# Fitting a minibinder to an Hpt domain

Let's begin with a histidine, standing among serines on one helix of the binding site. It belongs to our target, an Hpt domain-containing protein from Gammaproteobacteria.

Target sequence: MNNIDMRALDQLQELIGGDKETLHELIATFLEEGTDIVADMQTALPDSDVDLLRRSAHSLKSSAQDFGAVKLSSLCAALESRCRTEWPDEAAEQVSMVAESFESARDSLSSYLSNNSSE

Our starting minibinder, 93 residues long: RRRRRDDDDDEARKRALISFLLRRLEDVDDDDVRDFVREVRRIDDVDDQFDRVFDFVARYRRNNRRRSRYIRMRFKFAAIIIVAYRRRRRRRR

Predicted structure:
Amino acid sequence: MNNIDMRALDQLQELIGGDKETLHELIATFLEEGTDIVADMQTALPDSDVDLLRRSAHSLKSSAQDFGAVKLSSLCAALESRCRTEWPDEAAEQVSMVAESFESARDSLSSYLSNNSSE
Amino acid sequence: RRRRRDDDDDEARKRALISFLLRRLEDVDDDDVRDFVREVRRIDDVDDQFDRVFDFVARYRRNNRRRSRYIRMRFKFAAIIIVAYRRRRRRRR
């Protein structure tokens, strides 16, 4: 899980009182919503929908940071910043990098859920 | 009693949690939410803060079911945390 900063998950678990079930629900919710957000980014490409792309990047940026997906959060921050003025020239490439980083985070967090489900 | 240190740690955790929740709500960039967050930050009792946030989150989600995915996700995370917090508080009280 070198693409997930485990300190972020530990901190979140501490904040909610050590509640494993709530942590797992939060992670599952992040993965479900993140999948939809990446799909929204991909949908924004053919229409050059800069508002949808910017809002999607903003939302995933914040959520990724909460769960320790630092690279994903950085990629989303860069994409959001480029959407502030106009449609980014490399939007498809940037969305592809976000999607790949999200898939990597999803694999790591899914493994976390499997390894901790019985405890 | 001998619980003074544990009570202080629990209080600090609760204040960190409510601060975390309020920062996530503020990120929604909605004037009503921003005003609400400002009002809650003035409340001294942390349990009262959680009660106010619970009521606000529940109302906002009911009244704004057709808002964008960004807003719905922000409030869904907050709802999960607040519901869990209140269930645990009820068991202990």

That histidine is the target's H58, and the binder approaches the site with helices 1 and 4. Every structure and change in binding here is predicted by computation, and none is measured. Each trial is compared with the best design so far, the parent.

## Trial 1: R74->L + F77->L

On binder helix 4, R74 hydrogen-bonds to target S62, while F77 nestles against target L26, T29, F30 and F67. With leucine at both positions, predicted binding is far weaker. Binder L74 finds no lasting partner, and L77 misses both target phenylalanines, probably lacking the ring's reach.

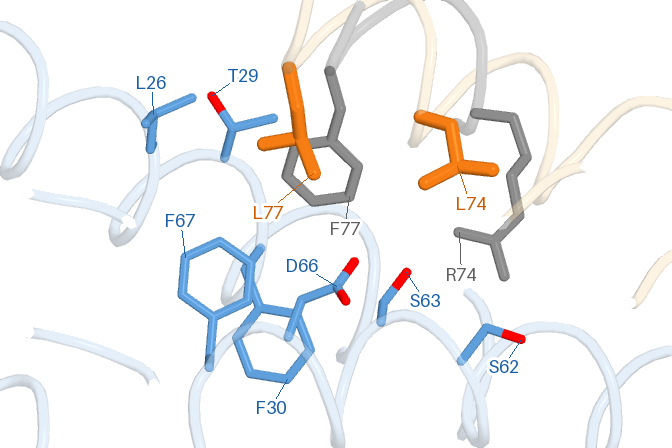
F77->L + R74->L near target F30, S62 and F67, with old side chains gray, new ones orange and target residues blue. Here and below, any dashes link polar atoms that lie close in one sampled model; only those that persist from model to model count as bonds in the text.

## Trial 2: R13->T + D27->N

On binder helix 1, R13 touches target L15 and G17 and hydrogen-bonds to the L15 backbone; binder D27 hydrogen-bonds to target H58 and S62. The variant ranks far lower. Those bonds vanish, as does binder K76's salt bridge to target E33. Threonine may be too short, and neutral asparagine a poorer acceptor.

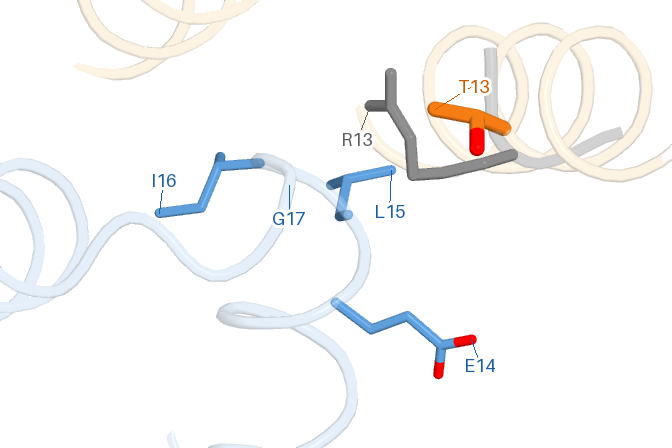
R13->T beside target L15 and G17.

## Trial 3: Y70->F + K76->I

Back on binder helix 4, Y70 rests on target S59, and K76 touches target T29 and pairs with E33. These substitutions are predicted to be damaging. Yet F70 adds target R55 and S56, I76 keeps T29, and binder R72 takes over the salt bridge. The contacts don't explain this one.

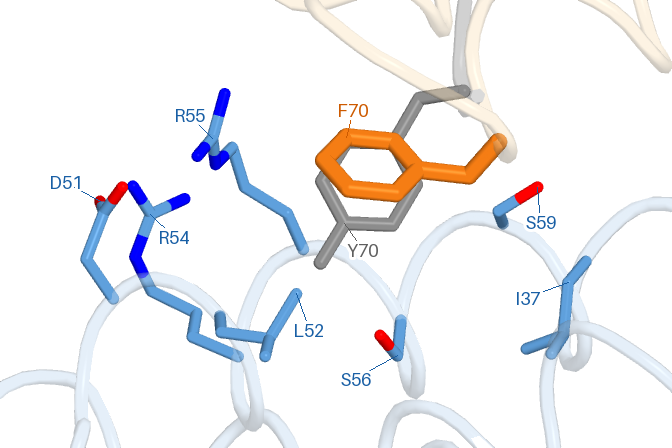
Y70->F near target R55, S56 and S59.

## Trial 4: Y70->A + I81->L

Binder Y70 meets target S59; further along helix 4, I81 meets target I16 and L26. This design ranks lower. Alanine only grazes the target, leucine gives up I16, and binder helix 1 loosens on target L15, suggesting poorer packing overall.

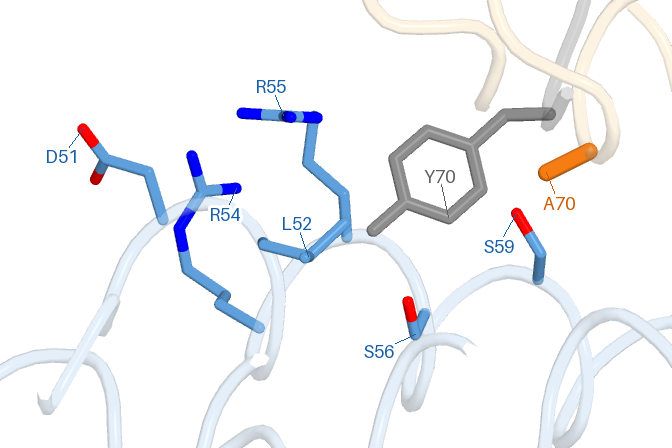
Y70->A near target L52, R55 and S59.

## Trial 5: K76->N + F77->V

Binder K76 reaches target T29 and E33, while F77 covers the target's L26, T29, F30 and F67 patch. The variant is predicted to bind much more weakly. N76 still hydrogen-bonds to E33, but V77 merely brushes L26. Uncovering that largely hydrophobic patch is a likely cost.

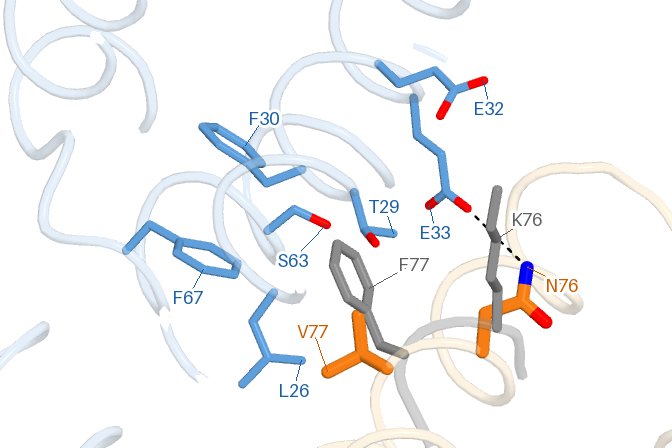
F77->V + K76->N facing target L26, F30, E33 and F67.

## Trial 6: F20->Q + F77->S

F20, on binder helix 1, lies against target L12, L15 and D66, and binder F77 occupies the patch we just visited. With both made polar, the design ranks far lower. The binder cannot be placed reliably, so we can only suspect lost hydrophobic burial.

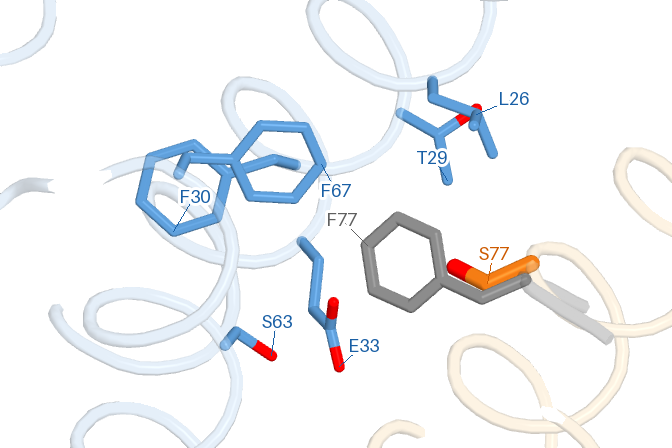
F77->S with target L26, F30 and F67.

## Trial 7: L17->F + D27->T

On binder helix 1, L17 touches target L15, and D27 bonds to target H58 and S62. Predicted binding is much weaker. F17 keeps L15, but T27 leans on H58 without hydrogen bonding, and binder R13 and R74 lose their hydrogen bonds too. The missing carboxylate may again matter.

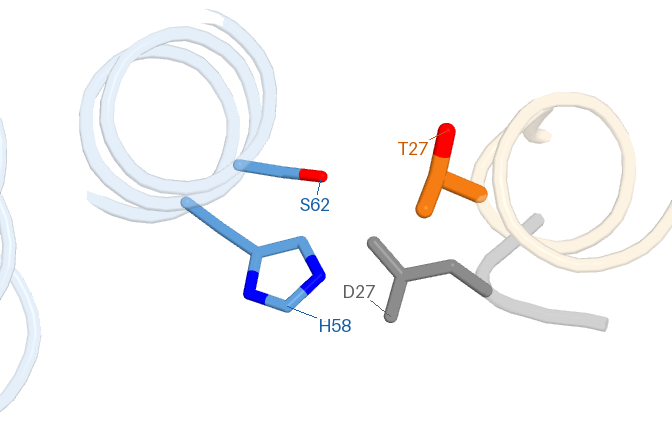
D27->T beside target H58 and S62.

## Trial 8: A16->R + R24->K

Staying on binder helix 1, A16 scarcely reaches target L15, while R24 forms a salt bridge with target D66. The pair is predicted to be advantageous, and this design replaces the start as parent. R16 pairs with target E14; K24 keeps D66 and adds a hydrogen bond to target S62. Either gain could help offset the loss of binder K76's bridge to target E33.

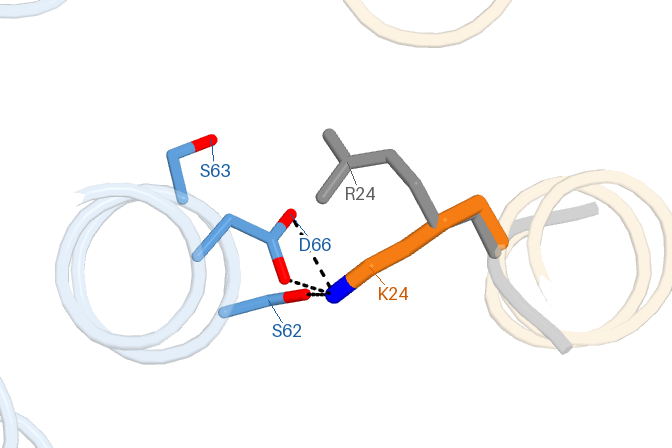
R24->K near target S62, S63 and D66.

## Trial 9: M73->L + A84->H

On the new parent's helix 4, M73 contacts target E33 and I37, and A84 sits against target T22. The variant ranks lower. H84 hydrogen-bonds to target D19, T22 and the I16 backbone, while L73 trades I37 for target E32. Perhaps the new bonds cannot repay the lost hydrophobic contact.

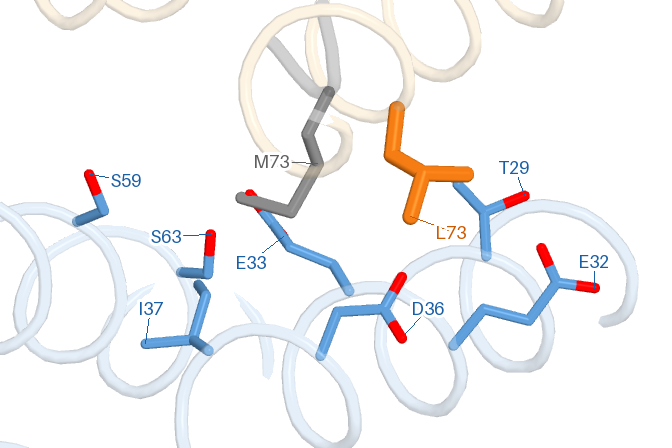
M73->L near target E32, E33 and I37.

## Trial 10: L17->I + R69->E

Binder L17 touches target L15, and R69, early in helix 4, forms salt bridges with target D36 and D40. This combination is predicted to be severely damaging. I17 retains its contact, but E69 hardly meets D36. An acid facing acids is probably repelled.

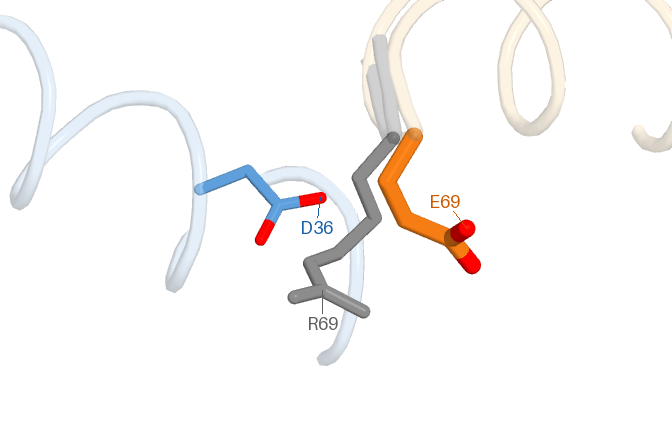
R69->E near target D36, with the old binder overlaid on the new pose.

## Trial 11: L17->V + D27->M

Binder L17 lies on target L15, and in this parent D27 hydrogen-bonds only to target H58. The result ranks far lower. V17 keeps L15, whereas M27 settles against target S62, and binder F77 slips off target L26. Losing the bond to the histidine plausibly contributes.

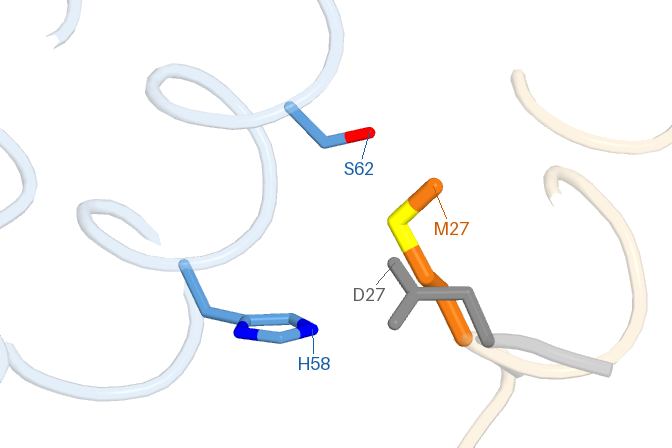
D27->M beside target H58 and S62.

## Trial 12: L17->A + M73->F

Again binder L17 starts on target L15, with M73 against target E33 and I37. The variant is predicted to bind far more weakly. Even alanine reaches L15, while F73 exchanges I37 for target T29. A rigid ring may fit less well than flexible methionine, though alanine also offers less surface.

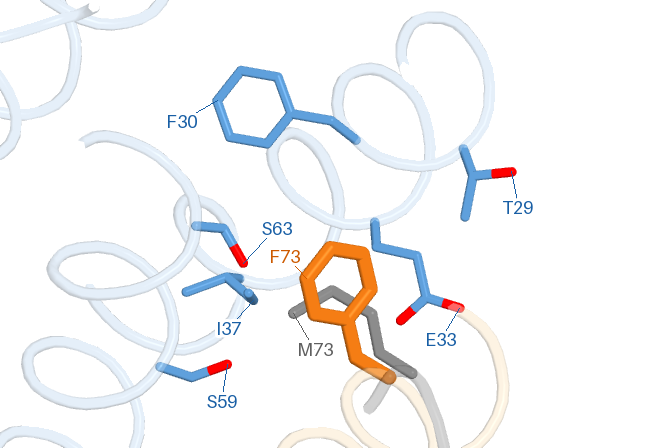
M73->F near target T29, E33 and I37.

## Trial 13: R13->Y + S68->L

Binder R13 holds the target's L15 backbone and touches G17; S68, in a binder loop, has no regular target partner. The substitutions are predicted to be tolerated, ranking about level, and the parent stays. Y13 lies against target I16 and G17. Fresh contacts, including binder R72's salt bridge to target E33, may balance the lost bonds to target E14 and L15.

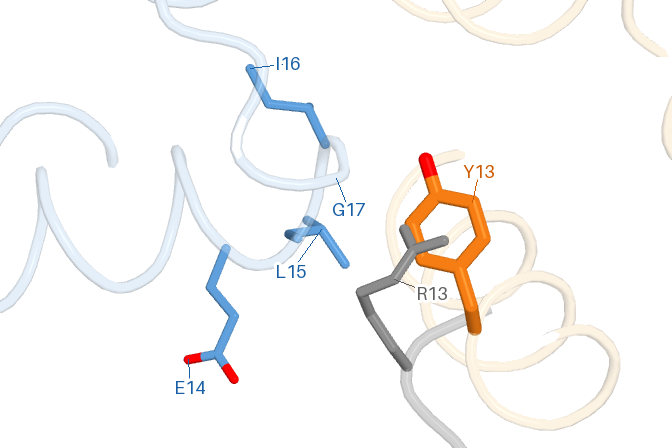
R13->Y beside target L15, I16 and G17.

## Trial 14: Y70->K + R74->Y

Binder Y70 rests against target H58 and S59, and R74 hydrogen-bonds to target S62. Predicted binding comes out weaker. Both replacements only skim the target's serines, a loss that gains by binder M73 and K76 apparently cannot cover.

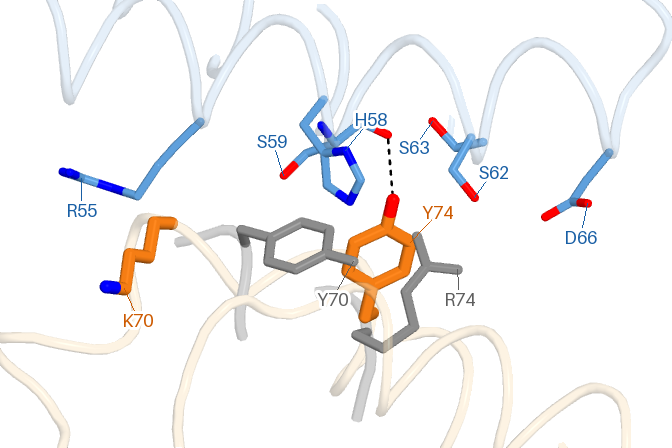
Y70->K + R74->Y facing target H58, S59 and S62.

## Trial 15: R13->N + R16->N

Binder R13 bonds to the target's L15 backbone, and R16 pairs with target E14. With two asparagines, the design ranks lower. Both interactions disappear, probably because asparagine lacks arginine's length and charge.

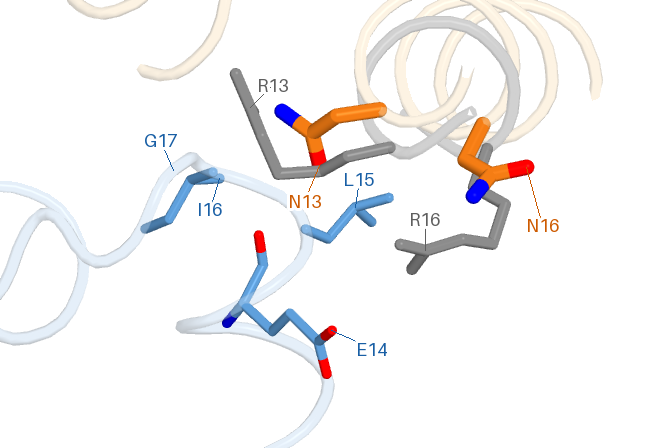
R13->N + R16->N near target E14, L15 and G17.

## Trial 16: L17->N + Y70->F

Binder L17 meets target L15, while Y70 meets target H58 and S59. This variant is predicted to bind more weakly. N17 still touches L15, and F70 keeps only S59. The cost could lie in an amide against leucine, the missing hydroxyl, or both.

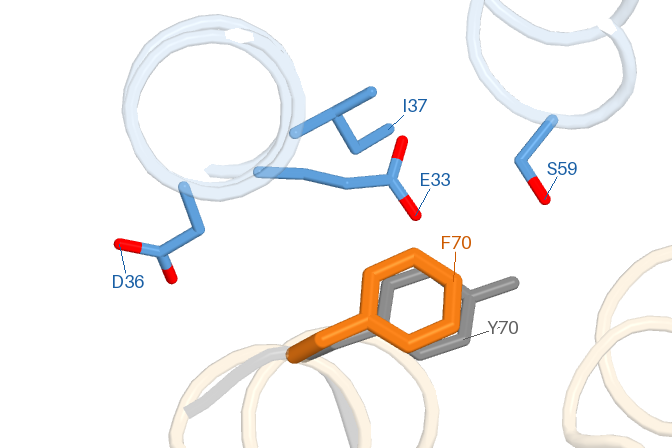
Y70->F near target I37 and S59, with the old binder overlaid on the new pose.

## Trial 17: I71->D + I82->V

Neither I71 nor I82, both on binder helix 4, touches the target consistently. The design ranks higher and becomes the parent. The replacements make no lasting contact either, but binder L17 gains target I16, Y70 makes a backbone hydrogen bond with target S59, and R72 pairs with target E33. The effect looks indirect, perhaps a shift in how the helices sit.

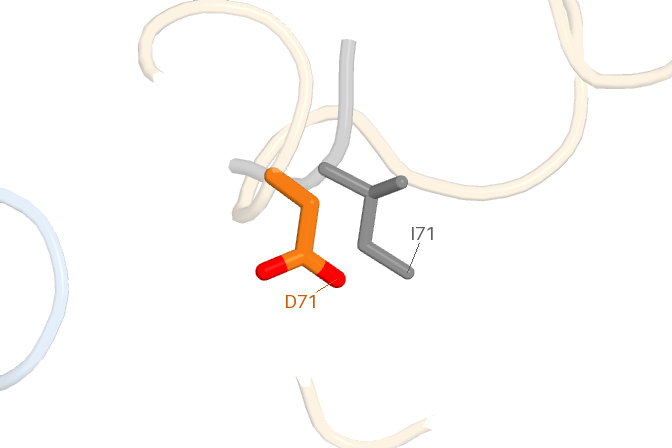
I71->D, with no target residue close enough to be drawn.

## Trial 18: M73->L + R74->L

Binder M73 now contacts target F30, E33 and S63, while R74 just brushes target H58, S59 and S62. The two leucines are predicted to be damaging. L73 keeps E33 but swaps F30 and S63 for target T29 and I37, and L74 disengages. Since I37 contact doesn't rescue leucine, methionine's overall shape may be what counts.

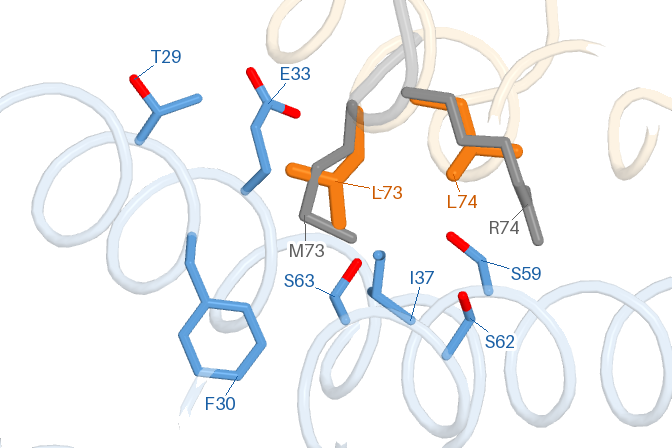
M73->L + R74->L near target F30, E33, I37 and S63.

## What this target wants from a binder

Our best design comes from trial 17. It carries A16->R + R24->K + I71->D + I82->V, ranks far higher than the start, and has a confidently predicted interface.

Final sequence: RRRRRDDDDDEARKRRLISFLLRKLEDVDDDDVRDFVREVRRIDDVDDQFDRVFDFVARYRRNNRRRSRYDRMRFKFAAIIVVAYRRRRRRRR

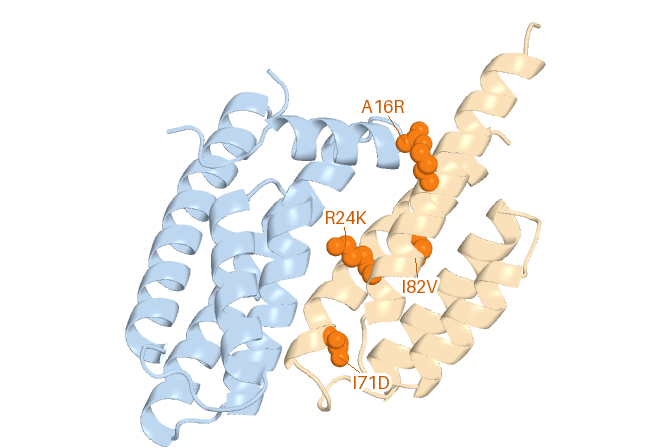
The final complex, with the target pale blue, the binder pale orange and side chains differing from the start as orange spheres.

So what do the predictions favor? Substitutions always come in pairs here, so each single-position preference is an inference.

On binder helix 4, they favor an aromatic F77 over target L26, F30 and F67, accompanied by flexible M73 and hydrophobic I80 and I81. They also favor Y70 and R74 near the target's serines, and positive R69, R72 and K76 opposite its acidic E33, D36 and D40. Away from the interface, they prefer binder D71 and V82 together to the isoleucines.

On binder helix 1, they favor hydrophobic L17 and F20 around target L15, a large residue at 13, and R16 with K24 facing target E14 and D66.

They argue against shrinking binder F77, replacing M73 with leucine or phenylalanine, or putting an acid at 69. And opposite the histidine where we began, they favor keeping binder D27: every design without that carboxylate ranks far lower.